Mutating a minibinder against a bacterial SGNH/GDSL hydrolase family protein

The target is a bacterial SGNH/GDSL hydrolase family protein, or possibly one domain of it.

Target sequence: MMSGTLELFHRIADAPSAQARRYIVDYALEDRVRFRNVAFDEAEADWREHGGHTTPSLWDGTHLHQGAQAVMARLQAVVNLGRDDA

Starting binder sequence: KKSKKELRKELKKLKKKVKKAKKNGEKIDEDLVNQIALAKERFEREGMPPEFEDFLKEVKFIQ

Modelled complex:
């Protein structure tokens, strides 16, 4: 079960970050995801506190999923749980 | 979900915010940068209009 808002730590001119953003748009997950741009000090600090080293990273409230593949895998699980939640 | 009409309205709002920030000598904040990035993904999905491409060039979109 997923609860709360997901946080995507990303960079604008970063192709893996764009891949994750596009996935979010394609699956209409914008309302489930809060975007955090790590070029900004506050977002970078939060990202680092979660152990972030790579963009994109997705914080699900418990774990930080780093890298476009891990991020999209976690988002896929969110999509699947949403369908079951009907 | 947004129609092309709603996306164009969003672009106008983003243009106003950037113009106001430039006029005041202010930095573009994180929320505005993220809104522009999200709009970019939506327009790429729906077809990128020339006016949005011009906008991205003008703002020298940052990371």
């Amino acid at each position: 079960m997923m609860s709360g808002t997901l946080e995507l730590f990303h960079r604008i001119a970063d192709a893996p970050s764009a891949q994750a953003r596009r996935y979010i748009v394609d699956y209409a997950l914008e309302d489930r995801v809060r975007f955090r741009n790590v070029a900004f000090d506050e977002a970078e600090a939060d990202w680092r506190e979660h152990g972030g080293h790579t963009t994109p990273s997705l914080w699900d409230g418990t774990h930080l999923h780093q890298g476009a593949q891990a991020v999209m895998a976690r988002l896929q699980a969110v999509v699947n749980l949403g369908r079951d939640d009907a | 979900k947004k129609s092309k009409k709603e996306l164009r309205k969003e672009l106008k709002k983003l243009k106003k915010k950037v113009k106001k920030a430039k006029k005041n000598g202010e930095k573009i904040d994180e929320d505005l940068v993220n809104q522009i990035a999200l709009a970019k993904e939506r327009f790429e999905r729906e077809g990128m209009p020339p006016e949005f491409e011009d906008f991205l060039k003008e703002v020298k979109f940052i990371q």

All structures and outcomes here are computed rather than measured, so real binding may differ.

What's the verdict on I28Y, at a binder loop residue that only grazes the target's F40? Neutral: predicted binding is about the same. The tyrosine also just brushes F40, so its ring seems to add little. The starting sequence remains the working design.

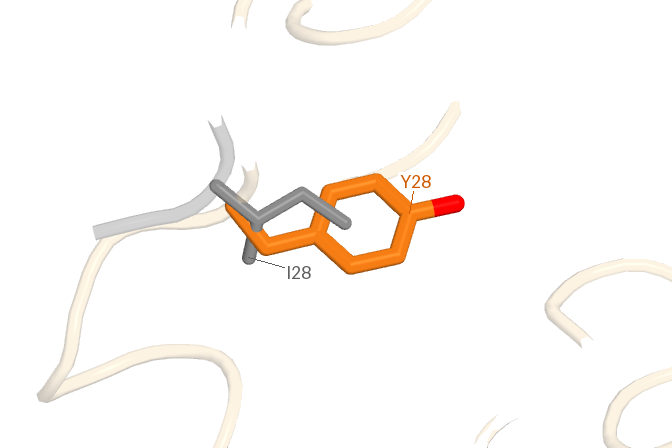
Close-up of I28Y, with the old side chain gray and the new one orange; target residues, blue in the close-ups, are too distant to be drawn here. Each close-up shows one of several predicted models, with close polar atoms joined by dashes; only those that persist from model to model count as bonds in the text.

Does V33Y/A37W help or hurt, given that V33, in the binder's second helix, rests against target I12 and F40, while A37, a turn along, skims target H10, I12 and R21? It hurts predicted binding. The candidate cannot be placed on the target with confidence. There may be too little room for two large rings, though neither mutation can be blamed individually.

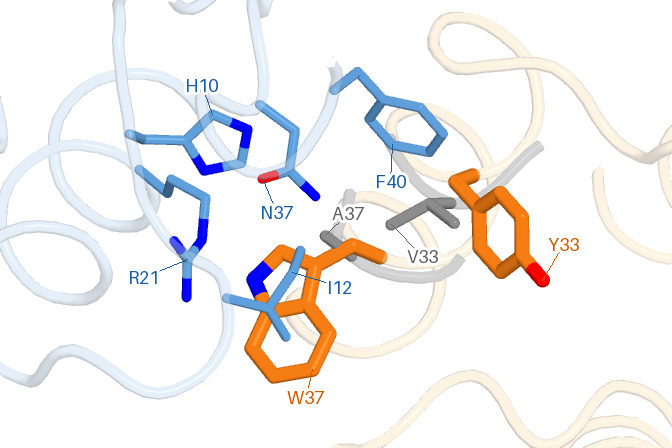
V33Y/A37W with target H10, I12, R21, N37 and F40.

Would E41Y, which replaces a second-helix glutamate that lies against target R21 and forms a salt bridge with it, be expected to bind less well than the working design? Yes, it is predicted to bind less well. No reliable bound structure emerges. The mutation both removes a charge and adds bulk, and one possibility is that the ring is too large for the space beside R21.

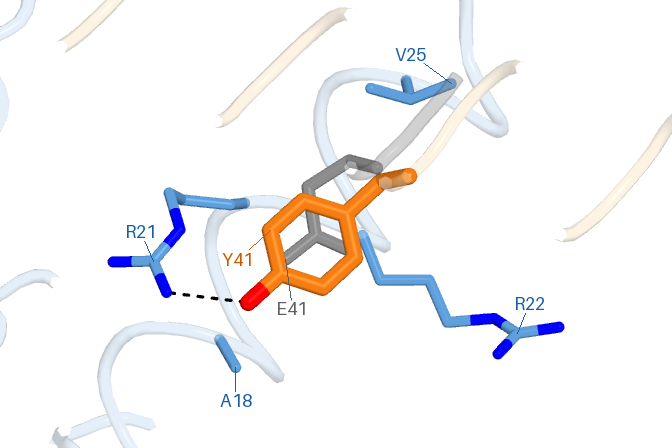
E41Y with target A18, R21, R22 and V25.

Is D29L, which changes a binder loop aspartate in faint contact with target F40, expected to be worse at binding than the working design? Yes, the prediction is worse, and the binder's placement becomes uncertain. So slight a contact does not explain the loss. Aspartate often stabilizes the start of a helix, and leucine may fail to do that for the second helix.

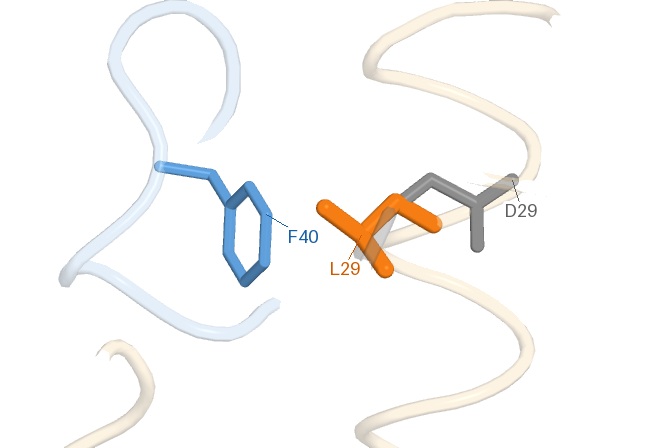
D29L beside target F40.

What's the verdict on L38Y/R45H? In the second helix, L38 nestles against target E30 and F35, while R45 touches target R22, hydrogen bonds to the backbone of target V25 and forms a salt bridge with target D26. The verdict is unfavourable, with far weaker predicted binding and no dependable arrangement of the complex. Tyrosine may crowd the space that leucine fills, but its effect cannot be separated from the histidine's.

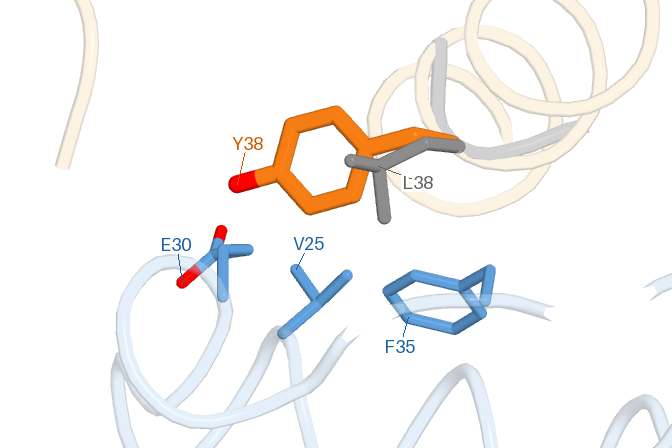
L38Y, with the candidate laid onto the earlier design's pose, beside target V25, E30 and F35.

Does E41M help or hurt, as it replaces the binder glutamate paired with target R21? It hurts, according to the prediction, and the new contacts cannot be read with confidence. Methionine is flexible but, like tyrosine, it may put a sizeable side chain next to the arginine with no charge attraction to compensate.

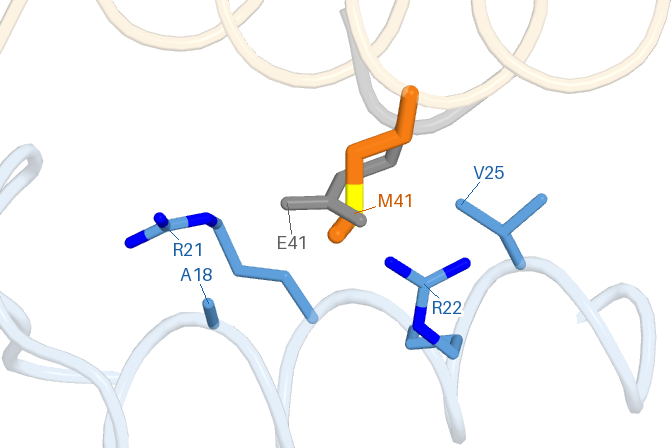
E41M with target A18, R21, R22 and V25.

Would E30R be predicted to bind less well than the working design? The binder's E30, early in the second helix, lies against target R36, N37 and F40, with a salt bridge to R36 and a hydrogen bond to the backbone of N37. Yes, the candidate is expected to bind far less well, and it finds no convincing position on the target. A likely reason is that arginine brings a positive charge up to R36, turning attraction into repulsion, and cannot take over the glutamate's hydrogen bond.

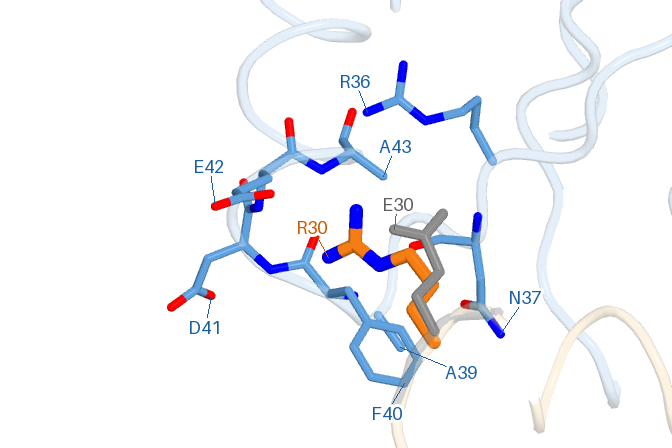
E30R, laid onto the earlier design's pose, with target residues including R36, N37, A39 and F40.

Is R42K, at a second-helix arginine that touches target V25 and forms a salt bridge with target E30, modelled as worse at binding than the working design? No, the two are predicted to be comparable. Lysine keeps the V25 contact without the salt bridge, which suggests that this charge pair is dispensable. The working design keeps R42.

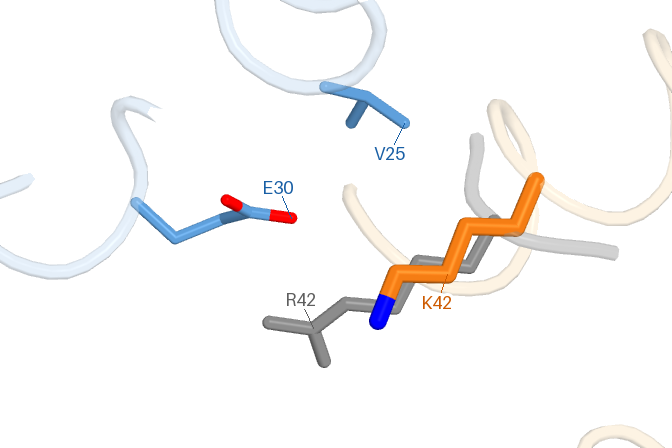
R42K with target V25 and E30.

What's the verdict on R45G, which removes the binder side chain that reaches target R22, the V25 backbone and D26? Neutral: computed binding is essentially unchanged. Glycine retains only a glancing contact with R22, so the arginine's interactions appear to be worth little overall, perhaps because water competes for them. The mutation is not carried forward.

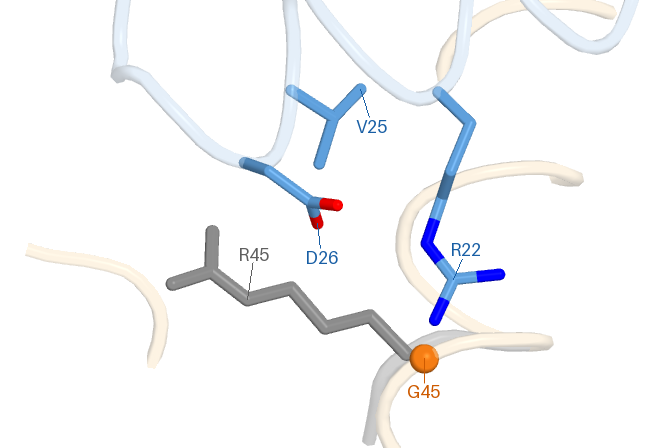
R45G with target R22, V25 and D26.

Does N34H help or hurt, where the second helix's asparagine hydrogen bonds to target H10 and the backbone of target F35, and also rests against F35? It hurts predicted binding badly, leaving no trustworthy model of the complex. Asparagine's small amide can both donate and accept hydrogen bonds, and the larger histidine ring probably cannot meet the same partners in the same space.

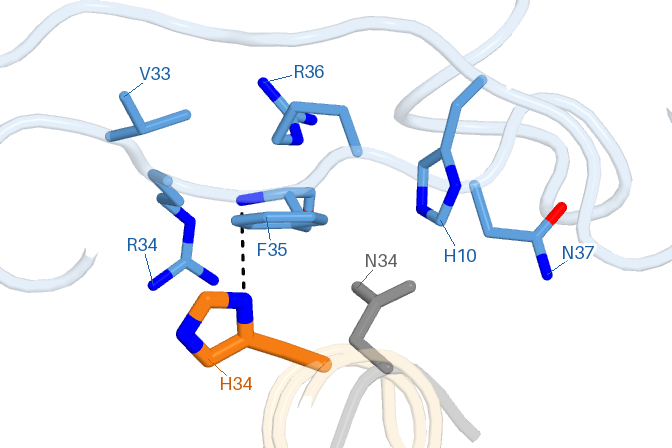
N34H with target residues including H10, F35, R36 and N37.

Would D29L/F61W be expected to bind less well than the working design, in which loop residue D29 brushes target F40 and F61, in the binder's tail, leans on target I12? Yes, far less well in the prediction, with the bound arrangement unresolved. The loss is greater than for D29L alone, so the tryptophan seems to add a penalty in this combination, possibly by fitting poorly against I12.

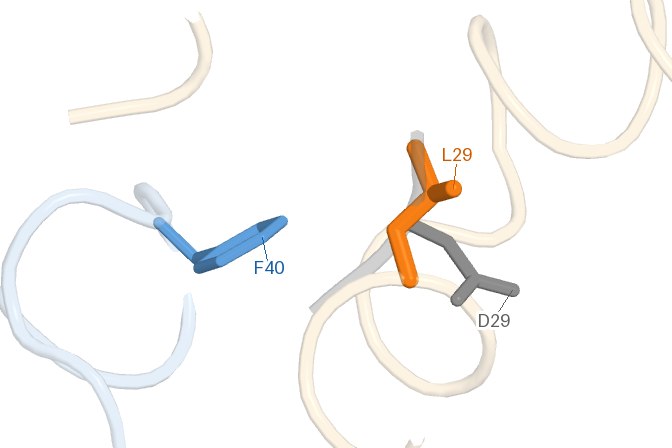
The D29L mutation with target F40.

Is N34Y/L38F expected to be worse at binding than the working design, where N34 hydrogen bonds to target H10 and F35, and L38 sits against target E30 and F35? Yes, it is predicted to be far worse, and its placement is unreliable. Losing the asparagine's hydrogen bonds could be enough, as N34H suggests, although the phenylalanine's share is unknown.

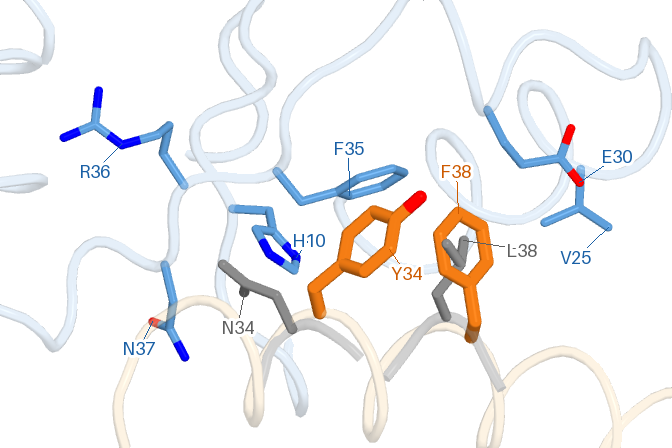
N34Y/L38F with target H10, V25, E30, F35, R36 and N37.

What's the verdict on N34L, which trades the amide bonded to target H10 and F35 for a nonpolar side chain of similar size? Unfavourable, with weaker predicted binding and no well-defined complex. Leucine's side chain cannot form hydrogen bonds. Together with the histidine and tyrosine candidates, this suggests that the site needs both compact size and correctly placed polar atoms.

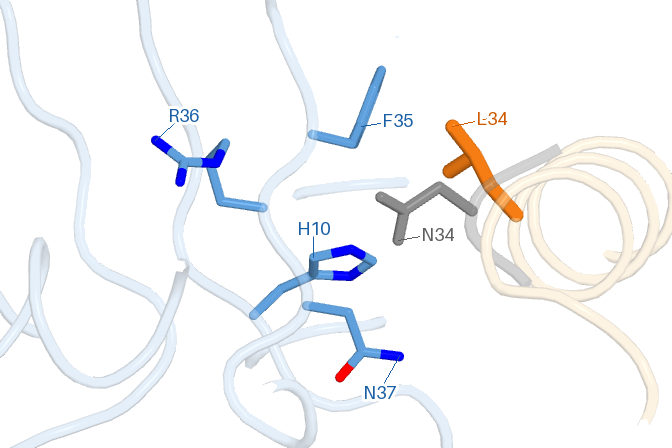
N34L with target H10, F35, R36 and N37.

Does P49T, in the binder's third helix and without any consistent target contact, help or hurt? It helps predicted binding, and this candidate becomes the working design. Threonine makes no lasting contact either, so the interface does not explain the gain. Replacing a rigid proline might change how the binder's helices settle together.

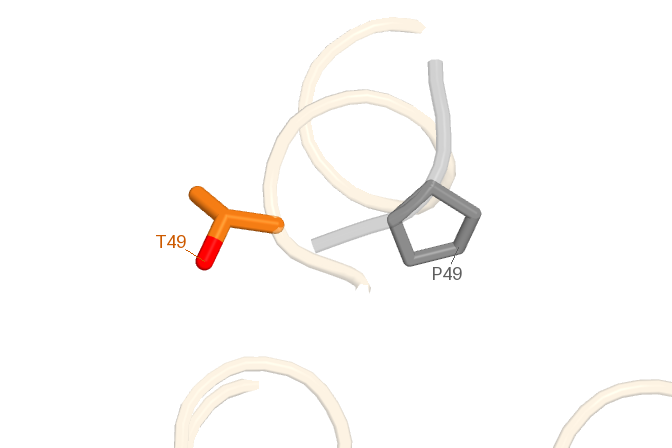
P49T, with the old binder laid onto the new pose and no target residue near enough to draw.

Would K60P/I62P be predicted to bind less well than the working design, in whose tail K60 has no regular target contact and I62 touches target I12? No, it is expected to bind better, and both mutations are kept. P60 still has no regular partner, while P62 lies against target F40. Prolines restrict the backbone and often sit well on aromatic rings, so a stiffer tail or the new contact could contribute, but neither mutation can be credited alone.

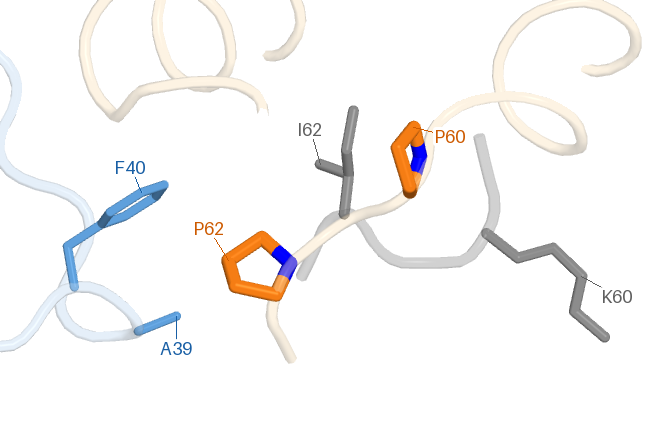
K60P/I62P, with the old binder laid onto the new pose, beside target A39 and F40.

Is R45D, at the binder arginine that contacts target R22 and V25 and pairs with target D26, predicted to be worse at binding than the working design? Yes, modelled binding is worse, so R45 stays. The aspartate puts a negative charge close to D26. Since glycine is tolerated here, repulsion is a likelier cause than loss of the arginine.

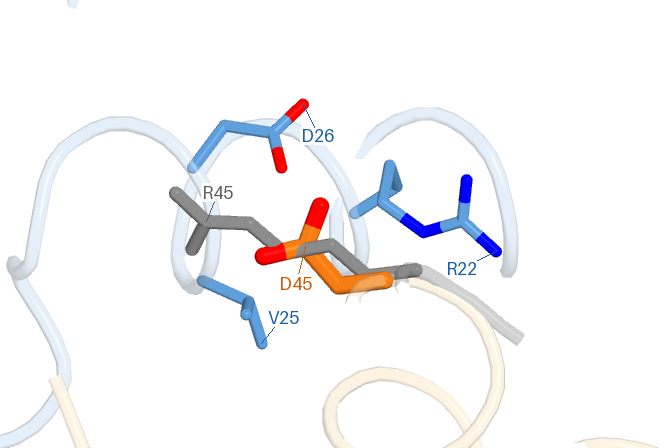
R45D with target R22, V25 and D26.

What's the verdict on K1R, at the binder's N-terminus, where the lysine has no persistent target contact? Favourable: predicted binding improves, and K1R joins the working design. Arginine keeps the positive charge and likewise forms no persistent contact, so the contacts offer no explanation.

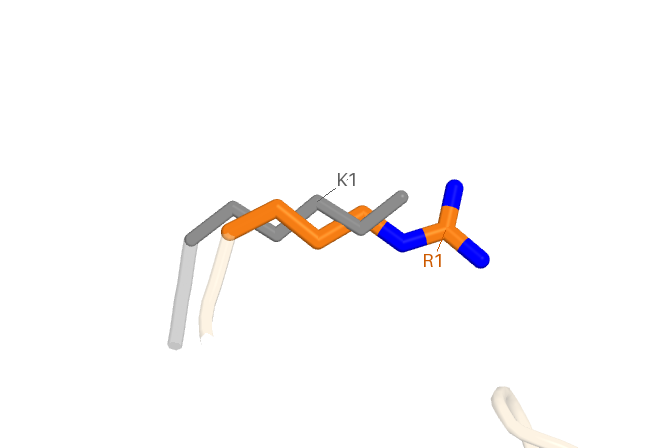
K1R, with no target residue near enough to draw.

Does E41A help or hurt, now that the binder's E41 lies against target A18, R21 and R22 and still forms its salt bridge with R21? It helps predicted binding and is carried forward. Alanine tucks against target R21 and V25. Elsewhere, binder E30 loses its close packing with target R36 but keeps their salt bridge. A small side chain at position 41 may let the helix seat more snugly. That would point to bulk as the trouble with tyrosine and methionine, although those were tried in the starting design.

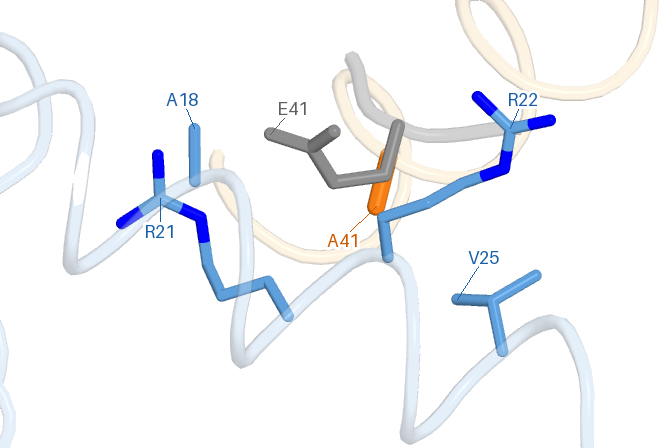
E41A with target A18, R21, R22 and V25.

Which design comes out best overall? It is the one carrying K1R/E41A/P49T/K60P/I62P, which is predicted to bind far better than the start and has a confidently modelled interface.

Final binder sequence: RKSKKELRKELKKLKKKVKKAKKNGEKIDEDLVNQIALAKARFEREGMTPEFEDFLKEVPFPQ

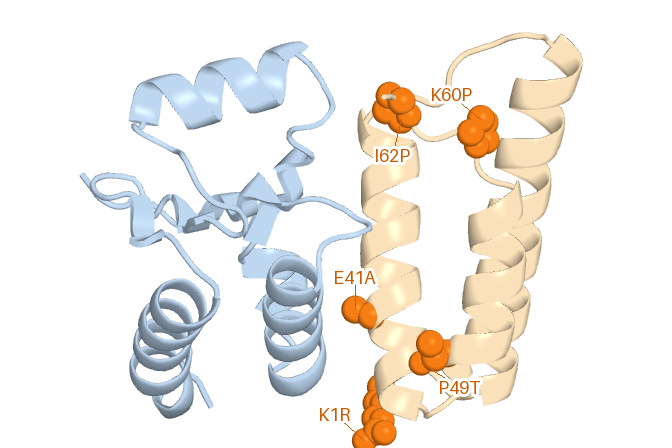
The whole final complex, with the target pale blue, the binder pale orange and the side chains that differ from the start as orange spheres.

What does this target want from a binder? The predictions favour a second helix anchored by two polar residues. A glutamate at binder position 30 pairs with target R36 and hydrogen bonds to the backbone of target N37, and an asparagine at 34 hydrogen bonds to target H10 and the F35 backbone. Around them, they favour small or medium nonpolar side chains: binder V33 against target I12, N37 and F40, A37 against target R21 and F35, L38 against target E30 and F35, and A41 against target R21 and V25. In the tail, the favoured arrangement has binder F61 on target I12, flanked by prolines, with P62 on target F40. Binder R1 and T49 are also preferred, for reasons the contacts do not reveal. Positions 42 and 45 are more forgiving, accepting lysine and glycine respectively, so a visible salt bridge is not always an important one.

What should a binder avoid? The predictions disfavour a positive charge at position 30 facing target R36, a negative one at 45 facing target D26, every replacement tried for binder N34, leucine in place of binder D29, and large uncharged side chains at 41. Candidates with bigger aromatic rings at binder positions 33, 37, 38 or 61 also fare poorly, though each of those mutations was tried only alongside another.